Side-chain replacements in a minibinder against Syd

The target was the SecY-interacting protein Syd from Clostridia, possibly a single domain of it.

Target sequence: MDKNGDKTMSVKNELDNFFEKFLAAYQKTEDGLPKRPRRKDVDQAVYVGEADNAGWCKWRPLAYGKEETFIKLLETYGIESNRDIIEYFSTYHFLGFNINYKKSRIAISGVDPRDGYRSLKQIMEAYTDLNGKVTHFVIGVESKVNYSVVVEIKTGIVKFVDDEKGKMRKIAPSLEEFIKGWEPWV

Starting binder sequence: MHKVKIYAYKIDDKRYKSNVFIDGELFIGVVHLDDKGDATLDDPNFTVTRKDGKFTAEVNDDN

All structures and binding outcomes here came from computed predictions, and none was measured.

1. Per the model, the double replacement Y9F and E25M probably impaired recognition of the target severely. Binder F9 kept the tyrosine's contacts with target D163 and E164 and added N146. Binder M25 still lay against target R36 and W56, but lost the glutamate's salt bridge to R36. That loss was a plausible cause, although this mutant could not separate the replacements. The starting sequence remained the working design.

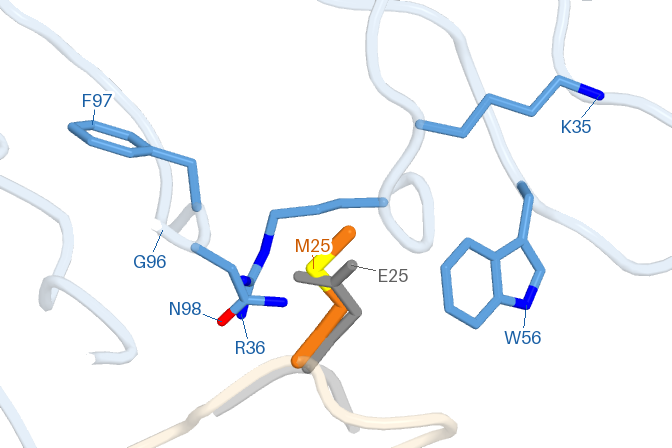
E25M is shown near target R36 and W56, with the old side chain gray, the new one orange and target residues blue. These views use one predicted model apiece and draw its polar contacts as dashes; the discussion ignores those that don't recur across predictions.

2. For predicted binding, E25Q with N45D was essentially inconsequential. Binder Q25 traded the salt bridge with target R36 for a hydrogen bond and stayed against W56. Binder D45 turned a simple contact with target R39 into a salt bridge and also reached P37. Glutamine may have preserved enough of a polar interaction, or the new charge pair may have offset a loss. Neither replacement was kept.

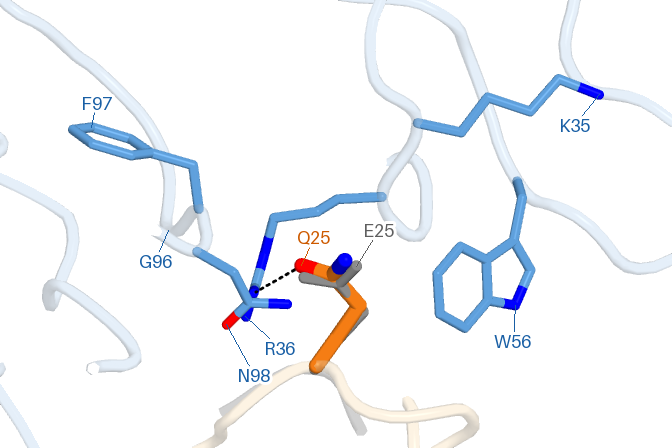
E25Q is shown near target R36 and W56.

3. In this model, F46L appeared to leave the binder worse at binding the target. Binder F46 had only grazed target R39, and leucine made no lasting contact. Elsewhere, binder H2 and E25 left target W56, while R15 and V30 gained hydrogen bonds to the target backbone. These mixed changes gave no clear explanation, and F46 was retained.

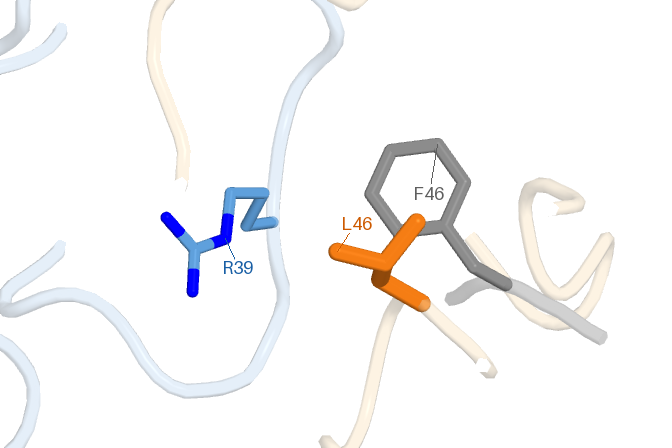
F46L is shown near target R39.

4. With V30R in the binder, the complex was expected to be much less stable. Valine in the binder's third strand had rested against the target's helical residues Q122 and I123. Arginine stayed beside Q122 and hydrogen-bonded to its backbone, but lost I123. The site seemed to suit a compact hydrophobic group better than a long, charged one, so V30 stayed.

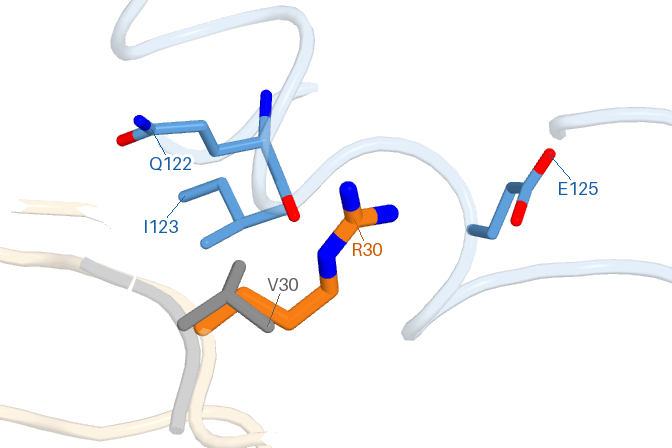
V30R is shown near target Q122, I123 and E125.

5. As a result of G24N and F27L, predicted affinity was lost. Binder F27 had lain against target R36, P37 and R39, whereas leucine merely brushed Q122. In the preceding binder loop, glycine's faint contacts with target N98 and R105 gave way to asparagine's faint contact with R36. The salt bridge from binder E25 to R36 also disappeared. Losing the broad aromatic face may have mattered, but either replacement could have contributed, and both were dropped.

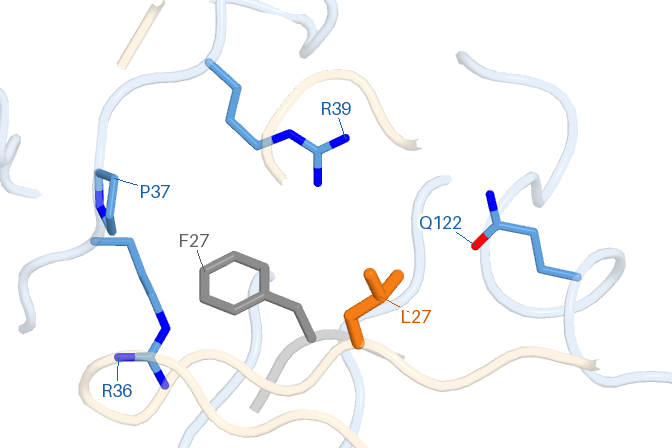
F27L is shown near target R36, P37, R39 and Q122.

6. Next to the working design, the F27E mutant was predicted to bind far worse. Glutamate formed a salt bridge with target R39 but gave up the ring's contacts with R36 and P37. The binder shifted, and its V30 and D42 lost contact with target Q122. Together with the leucine mutant, this suggested that the site favored a flat ring, which can lie along arginine and proline side chains. F27 was retained.

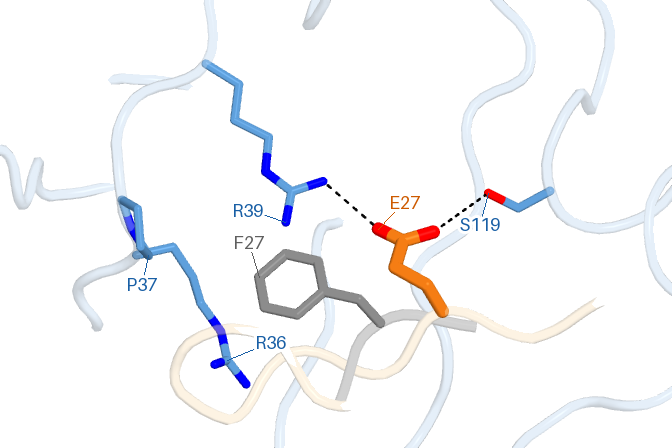
F27E is shown near target R36, P37 and R39.

7. Per the model, D42K probably enhanced recognition of the target. Aspartate in the binder's fourth strand had touched target Q122, while lysine had no persistent partner. Binder H2 moved from target W56 to P37, and E25 also left W56. Binder R15 gained a hydrogen bond to the backbone of target E125, and the backbone of binder D23 gained one to R36. The benefit thus seemed indirect, perhaps from altered charge or seating. D42K entered the working design.

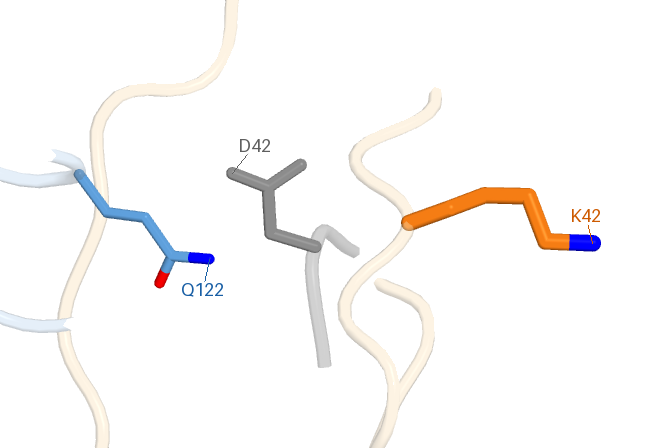
D42K is shown near target Q122.

8. For predicted binding, D23L with P44D was very harmful. Binder L23 kept contact with target W56 and added P37, but the backbone hydrogen bond to R36 vanished. Binder E25 also lost its salt bridge to R36 and its hydrogen bond to the backbone of target G96. Binder P44 had rested against target D41 and R118; aspartate paired with R118 but brought a like charge close to D41. Either disturbance could have been responsible, and neither replacement was carried forward.

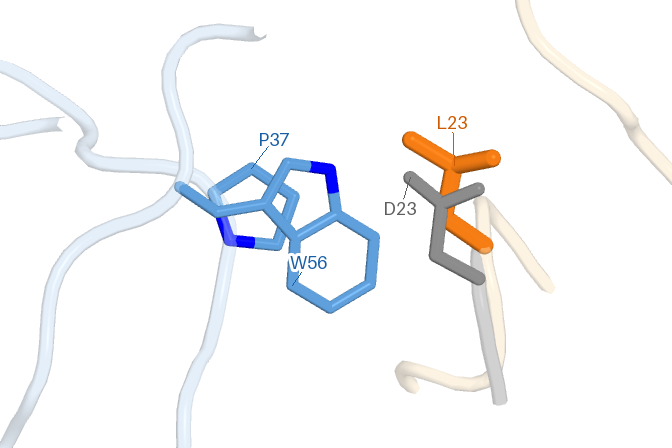
D23L is shown near target P37 and W56.

9. In this model, K17Y appeared to leave the binder far worse at binding. Lysine in the binder's second strand had run along target I123 and Y127, hydrogen-bonded to S148 and formed a salt bridge with D163. The mutant could not be placed reliably on the target, so its contacts were unknown. A bulky, neutral ring presumably could not substitute for a flexible chain with a positive tip. K17 stayed.

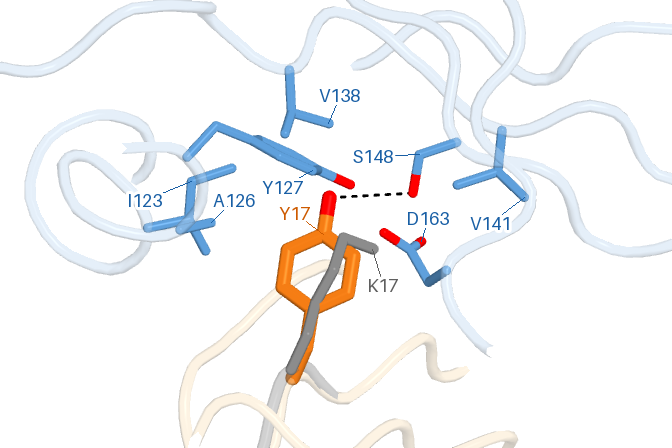
K17Y is shown near target I123, Y127, S148 and D163.

10. With L26A, the complex was expected to be less stable. Binder L26 had covered target A107, G140 and V141, while alanine only skimmed A107, S109 and V141. Binder N19 also lost its hydrogen bond to target N146, and E25 its salt bridge to R39. A methyl group was probably too small for this nonpolar patch, and leucine was kept.

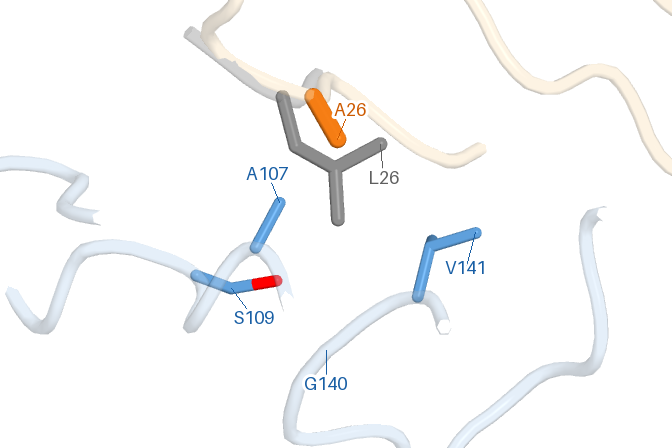
L26A is shown near target A107, S109, G140 and V141.

11. As a result of Y9F alone, predicted affinity was gained. The ring in the binder's first strand stayed against target N146 and D163 but no longer touched E164. The hydroxyl was evidently dispensable, though the contacts did not show why removing it helped. This pointed to E25M as the likely liability in the first mutant, with the caveat that D42K was now present. Y9F joined the working design.

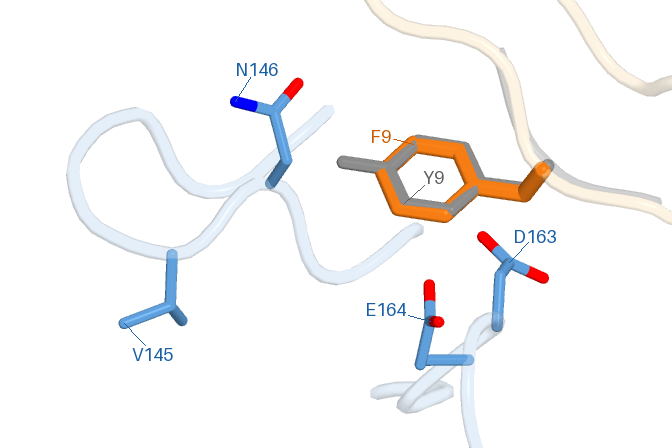
Y9F is shown near target N146, D163 and E164.

12. The D52G mutant was predicted to bind about as well as the working design. Neither residue at this binder loop position made sustained contact with the target, which was consistent with the lack of effect. The replacement was not adopted.

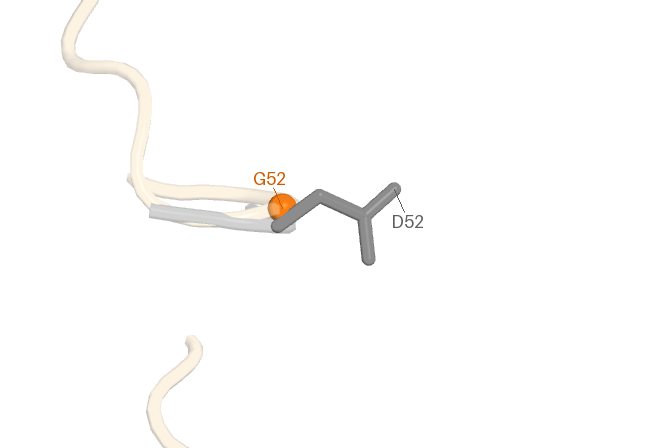
D52G is shown with no target residue close enough to be drawn.

13. Per the model, L41H probably impaired recognition greatly. Binder L41 had made only marginal contact with target Q122, and histidine made none that lasted. Elsewhere, binder H2, K17 and D23 lost interactions with target P37, Y127 and R36, respectively, although I28 gained V141 and D43 paired with R39. Leucine may have supported the binder's own fold in a way that polar histidine could not. L41 was retained.

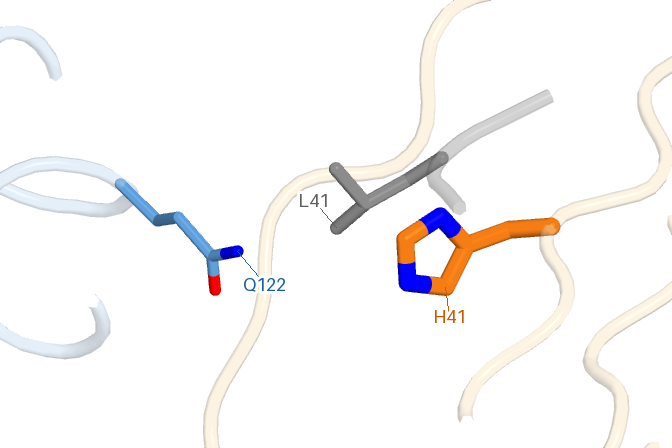
L41H is shown near target Q122.

14. For predicted binding, D62R was harmful. Near the binder's C terminus, aspartate had lightly touched target K40, and arginine lightly touched both R38 and K40. Placing a positive charge beside this basic loop was probably unfavorable, although the contacts were slight. D62 stayed.

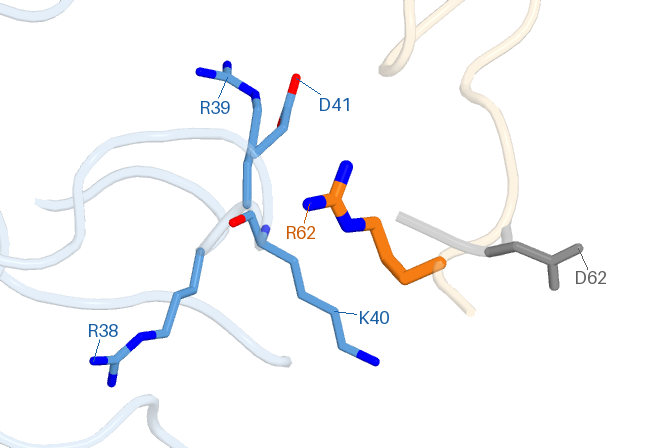
D62R is shown near target R38, R39, K40 and D41.

15. In this model, K5E with G29A appeared to leave the binder better at binding. Binder position 5 did not engage the target as either residue, and A29, like glycine, only grazed target Q122 and I123. Binder N63 gained contact with target D41. Alanine may have steadied the third strand, or the charge reversal may have helped, but neither could be credited alone. Both entered the working design.

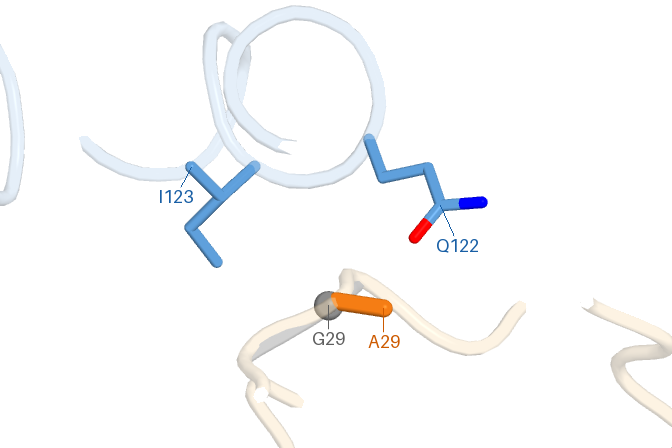
G29A is shown near target Q122 and I123.

The best design overall carried K5E, Y9F, G29A and D42K. It was predicted to bind far better than the starting sequence, with a confidently modelled interface.

Final binder sequence: MHKVEIYAFKIDDKRYKSNVFIDGELFIAVVHLDDKGDATLKDPNFTVTRKDGKFTAEVNDDN

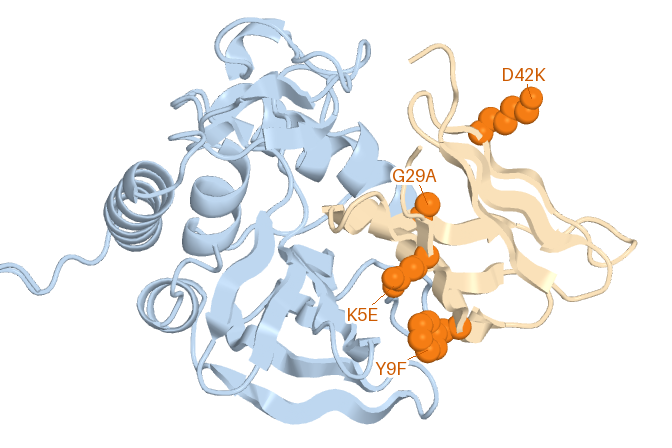
The final complex is shown with the target pale blue, the binder pale orange and the side chains that differ from the start as orange spheres.

The predictions favored a binder whose third strand carried much of the interface: leucine at 26 over target A107, G140 and V141, an aromatic ring at 27 beside R39, and compact hydrophobic residues at 28 and 30 against I123. Around these, they favored lysine at binder position 17 for target S148 and D163, phenylalanine at 9 against N146 and D163, and a polar partner at 25 for R36, which the backbone of binder D23 also engaged.

Positions with little direct contact mattered too, with the predictions favoring the binder's hydrophobic L41 and F46, and lysine over aspartate at 42. They argued against shrinking L26, placing charges at 27 or 30, putting a bulky neutral ring at 17, or bringing a positive charge to 62 beside the target's R38–K40 loop. A new salt bridge or hydrogen bond generally did not improve predicted binding when it came at the expense of close nonpolar contact.